Researcher: A tryptophan stands out on an exposed strand of this target, an N-acetyltransferase from the Terrabacteria group, with acidic residues close by on the same strand. My binder is a 66-residue miniprotein that covers it. The sequences are:

Target: MNEIIALQKYENEAQLAKELIRGFWLAHGDYVITDEEAAENLAAWTDKGHVFYFILKEEIPIGFVHLGSRGAEVDWIEDLFVLPEYQGNGYGSHAIALVEAR

Starting binder: MKRPQVRIKLKGGGVVEIEVDGFIITVELKSKEKAYEFAEELSNNKNLLELLKEKREDIKKIILKK

Co-folded model of the target and the binder:
């Protein structure tokens, strides 16, 4: 398969981002979170010192990577999520390679 | 909301820097590709000690600080 992974920085796609964040918490402990909790999470993960990237497979959102900072650069991976149906294909590793290459 | 706090920085050259519980652990893997795989698996809530054991043949060096 000819797969192309790209990162797209969050701007105002709040509904899409919250859906992915809900999926993240469900996958990482079976937590079902509310819309308000997802919105609070998104706000925290896009605030100063953070960056939220969608992971796109051929322009289809399949997950996200959330970066934080410990200094001047926002370059620490805090959270990474790939939708279950896309896991096992190296897409998360490819996204991490793109983070490094920024 | 409670989950383990593990933060990961790619240092280049197959080197991954990990912050966990106030400690810094640096892992040098055999290749950049192995570092990306390691970082992905660690980000997927895997236990660090178990991951280090599992990947030991891919690891060139481990340094602990703090």
């Amino acid at each position: 398969m000819n797969e192309i992974i790209a990162l797209q920085k969050y701007e105002n796609e709040a509904q899409l981002a919250k859906e992915l964040i809900r999926g993240f918490w469900l996958a990482h402990g079976d937590y079902v979170i509310t819309d308000e909790e997802a919105a609070e999470n998104l706000a925290a993960w896009t605030d100063k010192g953070h960056v939220f990237y969608f992971i796109l497979k051929e322009e289809i959102p399949i997950g996200f990577v959330h970066l934080g900072s410990r200094g001047a650069e926002v370059d620490w991976i805090e959270d990474l999520f790939v939708l279950p149906e896309y896991q096992g294909n190296g897409y998360g590793s490819h996204a991490i390679a793109l983070v490094e290459a920024r | 909301m409670k989950r383990p706090q593990v933060r990961i920085k790619l240092k280049g050259g197959g080197v991954v820097e990990i912050e966990v519980d106030g400690f810094i652990i640096t892992v040098e893997l055999k290749s950049k590709e192995k570092a990306y795989e390691f970082a992905e698996e660690l980000s997927n809530n895997k236990n660090l000690l178990e991951l280090l054991k599992e990947k030991r043949e891919d690891i060139k060096k481990i340094i602990l600080k703090k």

What holds them together?

Modeller: That tryptophan is the target's Trp76. The binder's first strand runs alongside it, with Arg7 and Lys9 pairing with the target's Glu78 and Asp75, and Ile8 pairing backbone to backbone with Ile77. The binder's helix, through Tyr36, Ala39, Glu40 and Ser43, covers the target's Leu80, Ser93 and Ile96. Both the structures and the effects we discuss are a structure prediction model's estimates of the interface; nothing here is measured.

Researcher: The first mutant has glutamine 5 to lysine, in a loop, and asparagine 44 to leucine, near the helix end. Would it bind any differently from the starting design?

Modeller: Yes, more strongly, by prediction. Gln5 and Asn44 hardly meet the target. Lys5 forms a salt bridge with the target's Asp79 and a hydrogen bond to the backbone of Glu78, while Leu44 packs on Leu80 and Phe81. Opposite charge and added greasy contact plausibly both help, but the edits come together, so neither can be credited alone. Both enter the working design.

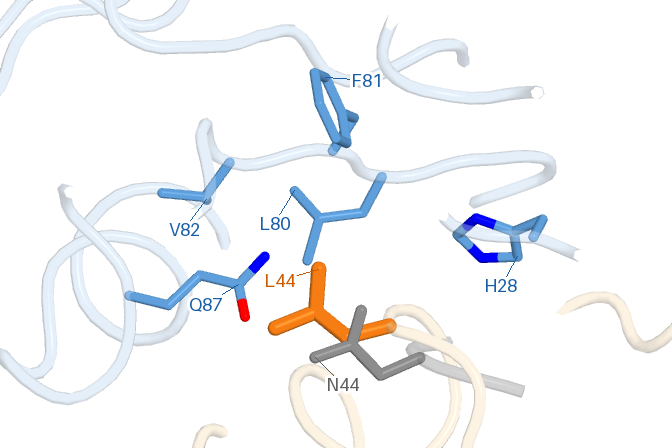
Asparagine 44 to leucine, with the old side chain in gray, the new one in orange and the target's His28, Leu80, Phe81, Val82 and Gln87 in blue. The close-ups each come from a single predicted structure, whose polar contacts are dashed; only those that persist from model to model count as bonds in the text.

Researcher: Next, serine 43 to arginine with leucine 44 to isoleucine, neighbours on the helix. Is that likely to be harmful to binding?

Modeller: Yes, the prediction is strongly harmful. Ser43 packs on the target's Leu80, and its backbone hydrogen-bonds to His28. Arg43 still reaches Leu80, but that hydrogen bond goes. Ile44 leaves Leu80 and Phe81 for Gln87. A bulky charge beside a greasy leucine is a likely problem, though the pair isn't separated. The working design stays as it was.

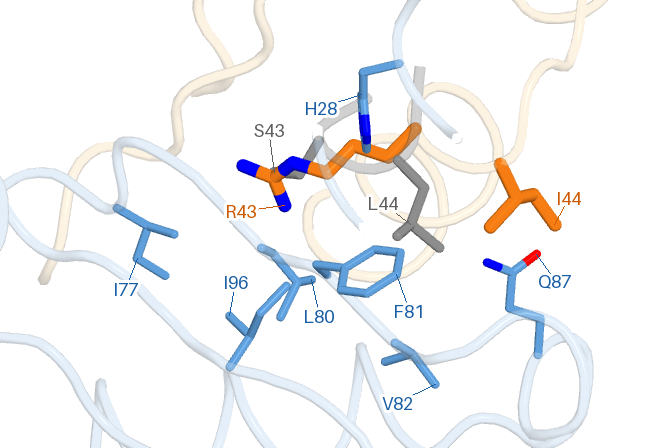
Serine 43 to arginine and leucine 44 to isoleucine, near the target's His28, Ile77, Leu80, Phe81, Val82, Gln87 and Ile96.

Researcher: Then glutamate 37 to lysine, also on the helix, and leucine 44 to phenylalanine. Which direction does predicted affinity move?

Modeller: Nowhere much; it is predicted to stay about where it is. Residue 37 only grazes the target's Ser93 with either side chain. Phe44 keeps Leu80 and exchanges Phe81 for Val82. One greasy side chain replaces another on a greasy patch, which may be why little changes. Neither edit is carried forward.

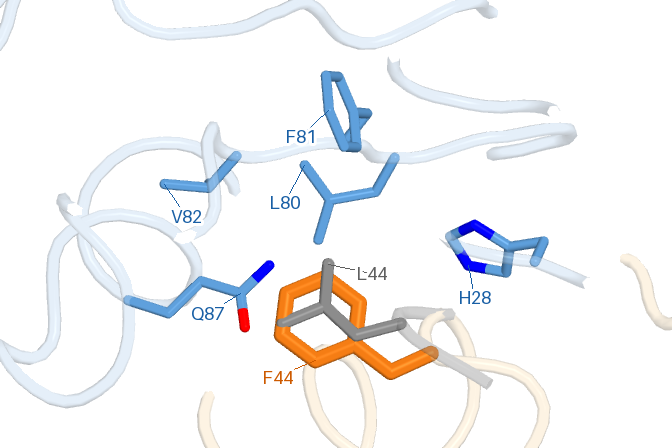
Leucine 44 to phenylalanine, with the target's His28, Leu80, Phe81, Val82 and Gln87.

Researcher: If we make valine 6 to tryptophan, in the loop before the first strand, and lysine 9 to isoleucine, on that strand, do we lose affinity?

Modeller: Yes, predicted affinity falls a long way. Trp6 touches the target's Ile77 and Glu78 as lightly as Val6 does. Ile9 still lies against Asp75 and Trp76, but without the salt bridge Lys9 makes to Asp75. Losing that charge pair is the likelier cause, though tryptophan 6 isn't cleared. The working design is unchanged.

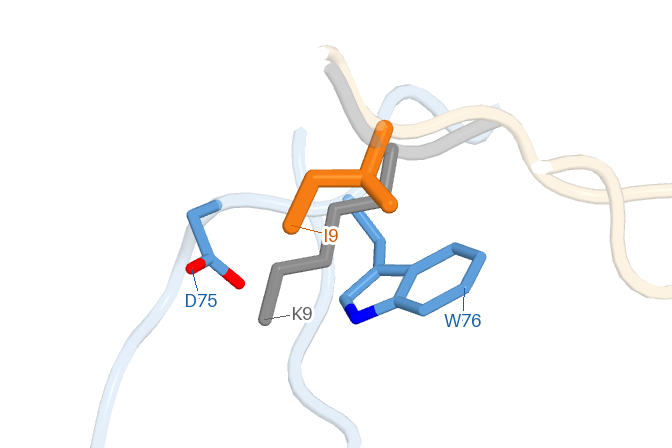
Lysine 9 to isoleucine, beside the target's Asp75 and Trp76.

Researcher: I'm planning a triple mutant: arginine 3 to lysine in the loop, plus glutamate 37 to lysine and serine 43 to arginine on the helix. What happens to predicted binding?

Modeller: It decreases sharply in the prediction, and the whole binder shifts on the target. Lys3 packs on the target's His28, which Arg3 only brushes. Lys37 has no steady contact. Arg43 again keeps Leu80 while the backbone hydrogen bond to His28 disappears. The bulky, charged arginine 43 is a reasonable suspect, but three edits and a moved pose blur the cause. None is kept.

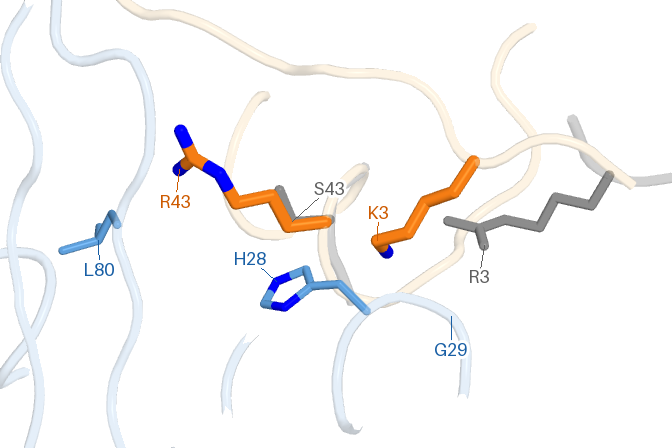
Serine 43 to arginine and arginine 3 to lysine, the old binder laid onto the new pose, with the target's His28, Gly29 and Leu80.

Researcher: Now leucine 10 to phenylalanine, on the first strand, with leucine 44 to phenylalanine. Would this bind differently from the working design?

Modeller: Yes, far more weakly, according to the prediction. Phe10 keeps Leu10's contacts with the target's Ile96 and Glu100 and adds Ile77. Yet nearby, Gly12 loses its backbone hydrogen bond to Glu100, and Ala39 loses Ile96. Phenylalanine 44 is tolerated in an earlier mutant, so the larger ring at 10 may be crowding its surroundings. The working design stands.

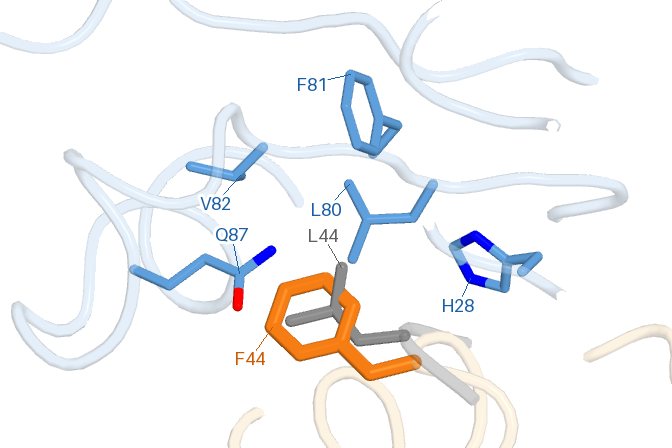
Leucine 44 to phenylalanine, with the target's His28, Leu80, Phe81, Val82 and Gln87, in the mutant that also changes leucine 10.

Researcher: Is isoleucine 8 to histidine, mid-strand, together with leucine 44 to phenylalanine, likely to be harmful?

Modeller: Yes, harmful by prediction, though less drastically. His8 keeps the backbone pairing with the target's Ile77 and packs on it too. Elsewhere, Tyr36 loses Ile96 and Lys5 loses its hydrogen bond to Glu78's backbone. A more polar side chain at 8 may suit this site less, but the contacts don't settle it. Neither edit is adopted.

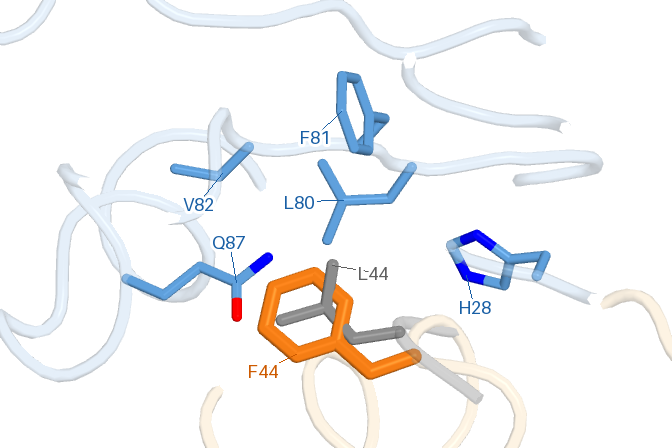
Leucine 44 to phenylalanine, with the target's His28, Leu80, Phe81, Val82 and Gln87, in the mutant that also changes isoleucine 8.

Researcher: Three edits around the helix end: glutamate 40 to isoleucine, leucine 44 to histidine and asparagine 45 to tryptophan. Which way does predicted affinity go?

Modeller: Downward, by a large predicted margin. Glu40 hydrogen-bonds to the target's Ser93 and to the backbones of Gly92 and Ser93. Ile40 can only pack, on Leu80, Gly92 and Ile96. His44 swaps Leu80 and Phe81 for Gln87, and Trp45 merely grazes His28, where Asn45 packs. Lost polar bonding at 40 probably matters, but the edits aren't isolated. All three are dropped.

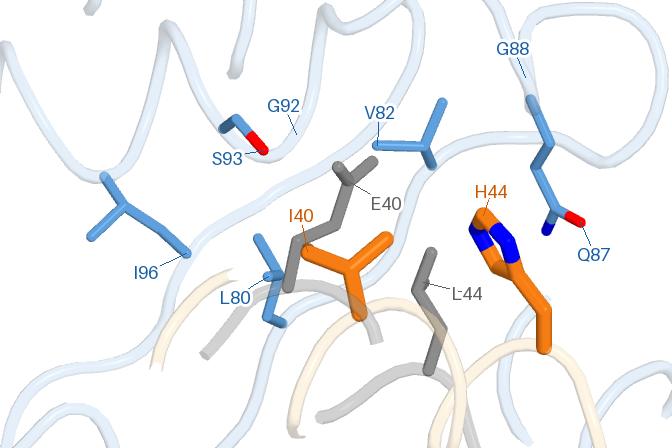
Glutamate 40 to isoleucine and leucine 44 to histidine, with the target's Leu80, Val82, Gln87, Gly88, Gly92, Ser93 and Ile96.

Researcher: If we make lysine 5 to leucine and glutamate 40 to lysine, do we lose affinity?

Modeller: Yes, the predicted loss is large. The model can't settle on how this mutant sits, so its new contacts can't be read. What is at stake is Lys5's salt bridge with the target's Asp79 and Glu40's hydrogen bonds around Gly92 and Ser93. Removing one charge and reversing the other plausibly undermines both spots. The working design keeps Lys5 and Glu40.

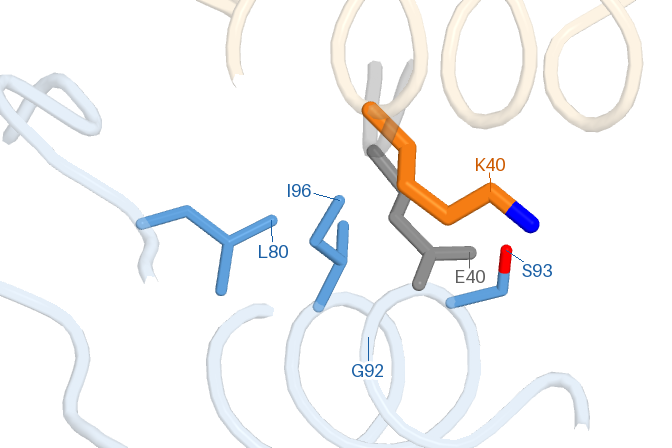
Glutamate 40 to lysine, with the target's Leu80, Gly92, Ser93 and Ile96.

Researcher: I'm considering leucine 10 to tyrosine and leucine 44 to tyrosine. What happens to predicted binding?

Modeller: It drops steeply in the prediction. Tyr10 gains hydrogen bonds to the target's Asp75 and Arg102 but gives up Ile96. Tyr44 moves from Leu80 and Phe81 to Gln87. Lys9 also stops packing on Asp75, and Arg7 loses its salt bridge with Glu78. Bulkier, more polar side chains seem a poor trade for leucine here, with the blame unassigned between them. Neither is kept.

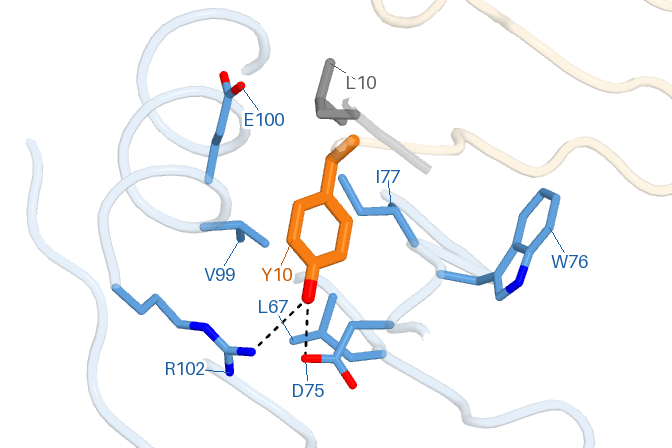
Leucine 10 to tyrosine, with the target's Leu67, Asp75, Trp76, Ile77, Val99, Glu100 and Arg102.

Researcher: Arginine 3 to glutamate and isoleucine 8 to alanine: any predicted difference from the working design?

Modeller: Yes, weaker binding is predicted. Arg3's light touch on the target's His28 vanishes with Glu3. Ala8 retains the backbone pairing with Ile77. A negative charge near the acidic Asp79 is unlikely to help, and alanine offers less greasy surface; either could contribute. The working design is untouched.

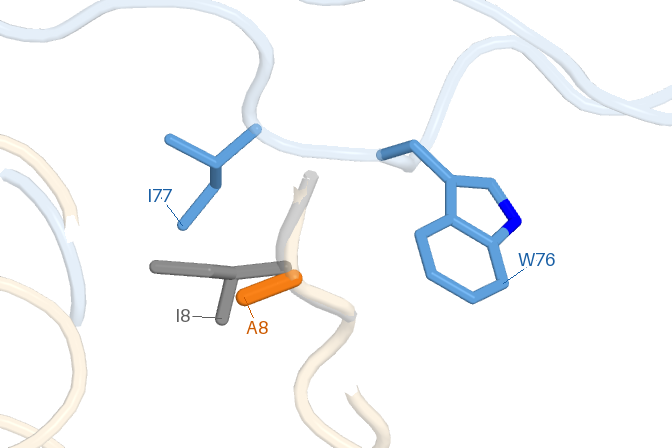
Isoleucine 8 to alanine, with the target's Trp76 and Ile77.

Researcher: Is isoleucine 8 to methionine, with glutamate 17 to tryptophan and glutamate 19 to aspartate on the second strand, likely to be harmful?

Modeller: No, likely close to neutral, by prediction. Met8 keeps the backbone pairing with the target's Ile77, Trp17 still packs on Trp76, and Asp19 holds its salt bridge with Arg70. Preserved charge and greasy character may explain the small effect. Lys5 loses its hydrogen bond to Glu78's backbone here too, so that loss alone needn't be costly. These edits are not carried forward.

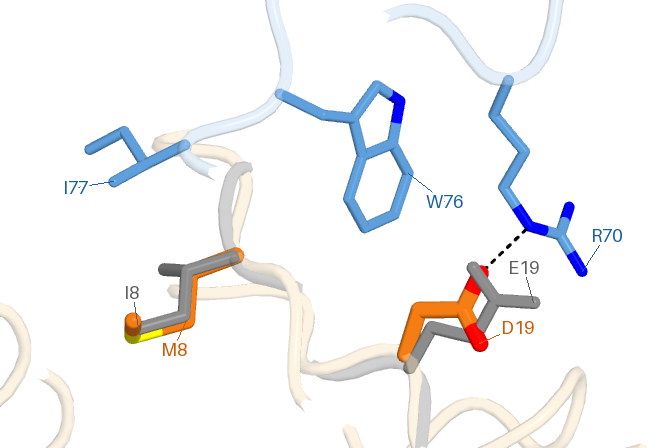
Glutamate 19 to aspartate and isoleucine 8 to methionine, with the target's Arg70, Trp76 and Ile77.

Researcher: Methionine 1 to proline, at the very start of the chain, and asparagine 45 to glycine, in the loop after the helix. Which direction for predicted affinity?

Modeller: Upward, in the prediction. Met1 has no steady contact in the working design, whereas Pro1 packs on the target's Trp25, Tyr31 and Ile33. Arg3 now packs on Phe24 and Trp25. Gly45 gives up most of Asn45's contact with His28. Greasy contact at the chain start is the likely gain, though glycine's share is unknown. Both edits join the working design.

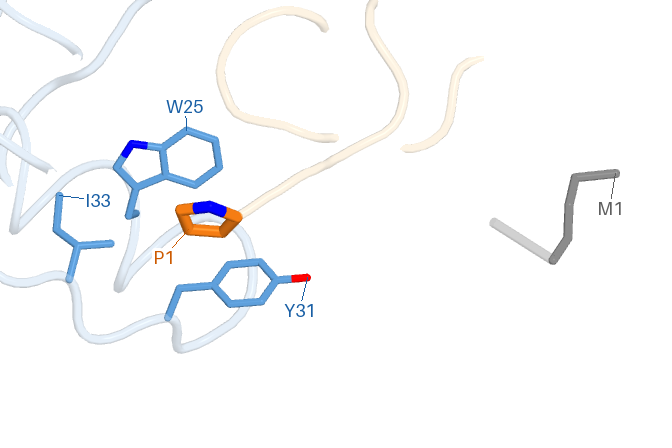
Methionine 1 to proline, the old binder laid onto the new pose, with the target's Trp25, Tyr31 and Ile33.

Researcher: If we make glutamate 17 to alanine, serine 43 to alanine and lysine 66 to glutamine, at the chain's last position, do we lose affinity?

Modeller: No, we gain it, by prediction. Ala17 still packs on the target's Trp76 and Ala43 on Leu80, although the backbone hydrogen bond from 43 to His28 goes. Residue 66 has no steady contact before or after. Small, uncharged side chains may suit those greasy neighbours, but the contacts hardly explain the gain or divide the credit. All three are carried forward.

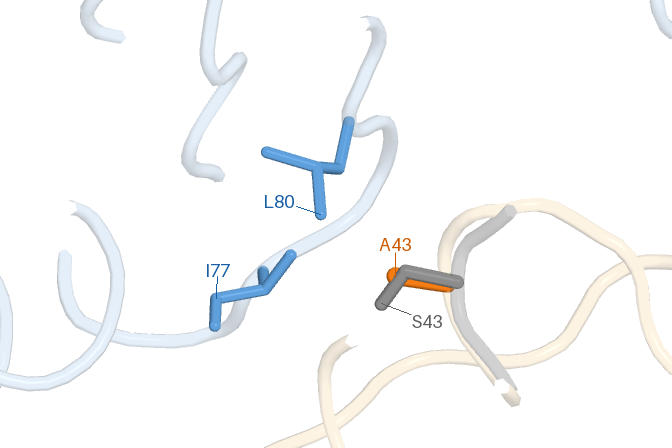
Serine 43 to alanine, with the target's Ile77 and Leu80.

Researcher: I'd like to try proline 1 to threonine, glutamate 19 to aspartate and leucine 44 to alanine. What happens to predicted binding?

Modeller: It decreases, on the prediction. Thr1 loses the target's Trp25, Tyr31 and Ile33, and Arg3 lets go of Trp25. Asp19 keeps its contacts with Arg70 and Trp76. Ala44 no longer packs on Leu80, though its backbone hydrogen-bonds to His28. Lost greasy contact at 1 and 44 is the likely reason, in unknown proportion. The working design stays.

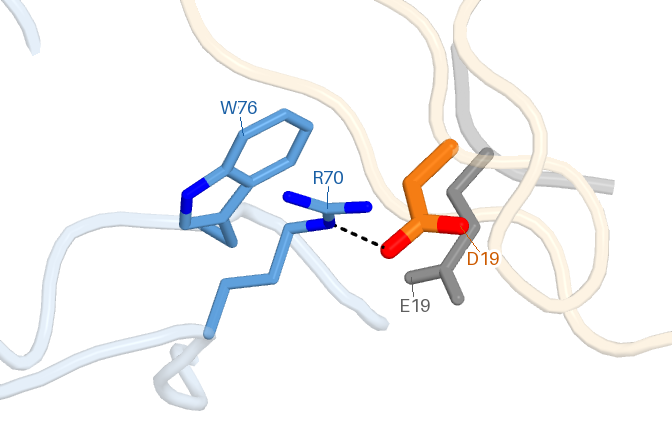
Glutamate 19 to aspartate, with the target's Arg70 and Trp76.

Researcher: And proline 1 to methionine with isoleucine 25 to valine, on the third strand: would that bind differently?

Modeller: Yes, more weakly, as predicted. Met1 keeps only the target's Tyr31, and Arg3 loses both Phe24 and Trp25. Residue 25 has no steady contact either way. The thinner contact with the aromatic patch fits the drop, though valine 25 could still contribute indirectly. Neither edit is kept.

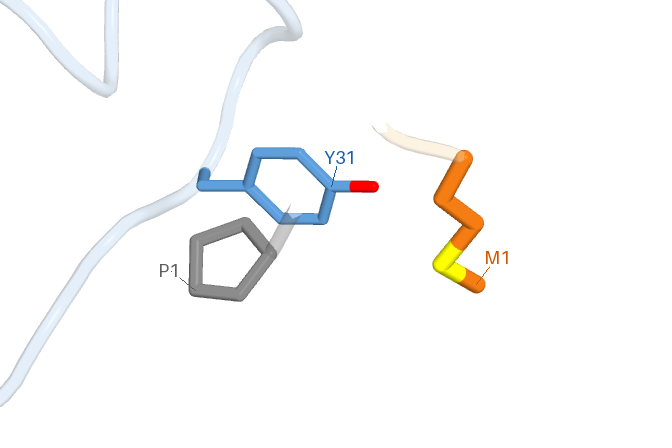
Proline 1 to methionine, the old binder laid onto the new pose, with the target's Tyr31.

Researcher: So which design is best overall?

Modeller: The working design with lysine 5, leucine 44, proline 1, glycine 45, alanine 17, alanine 43 and glutamine 66. It is predicted to bind far better than the start.

Final binder: PKRPKVRIKLKGGGVVAIEVDGFIITVELKSKEKAYEFAEELALGKNLLELLKEKREDIKKIILKQ

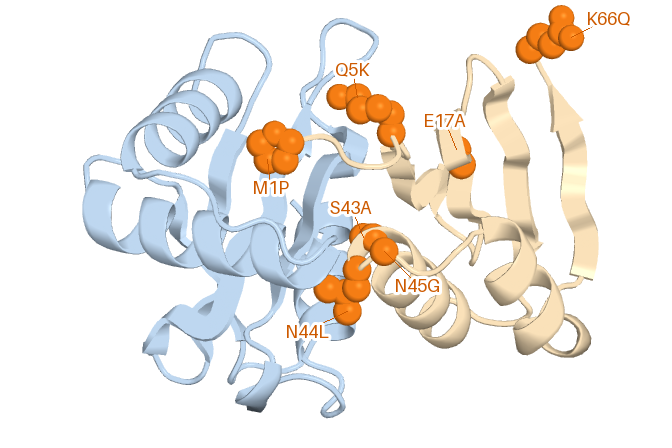
The whole final complex, target pale blue and binder pale orange, with the side chains that differ from the start as orange spheres.

Researcher: What does this target want from a binder?

Modeller: The predictions favor these choices:

At position 1, a proline against Trp25, Tyr31 and Ile33; threonine and methionine both appear in weaker mutants. At 3, a positive charge near Asp79 looks sensible.

Along the first strand, keep Lys9 for Asp75 and a greasy residue at 8. Leucine fits best at 10, where both larger aromatics accompany large losses. Arg7, facing Glu78, is never tested.

On the second strand, 17 tolerates alanine or tryptophan against Trp76, and 19 wants a negative charge for Arg70.

On the helix, keep Glu40 for Gly92 and Ser93, a small residue at 43, and leucine at 44, with phenylalanine a possible stand-in. Avoid arginine at 43 and polar side chains at 44. Tyr36, which meets Glu100, is also untested.

Most edits travel in company, so these are leanings, and whether any of these designs really binds is unknown.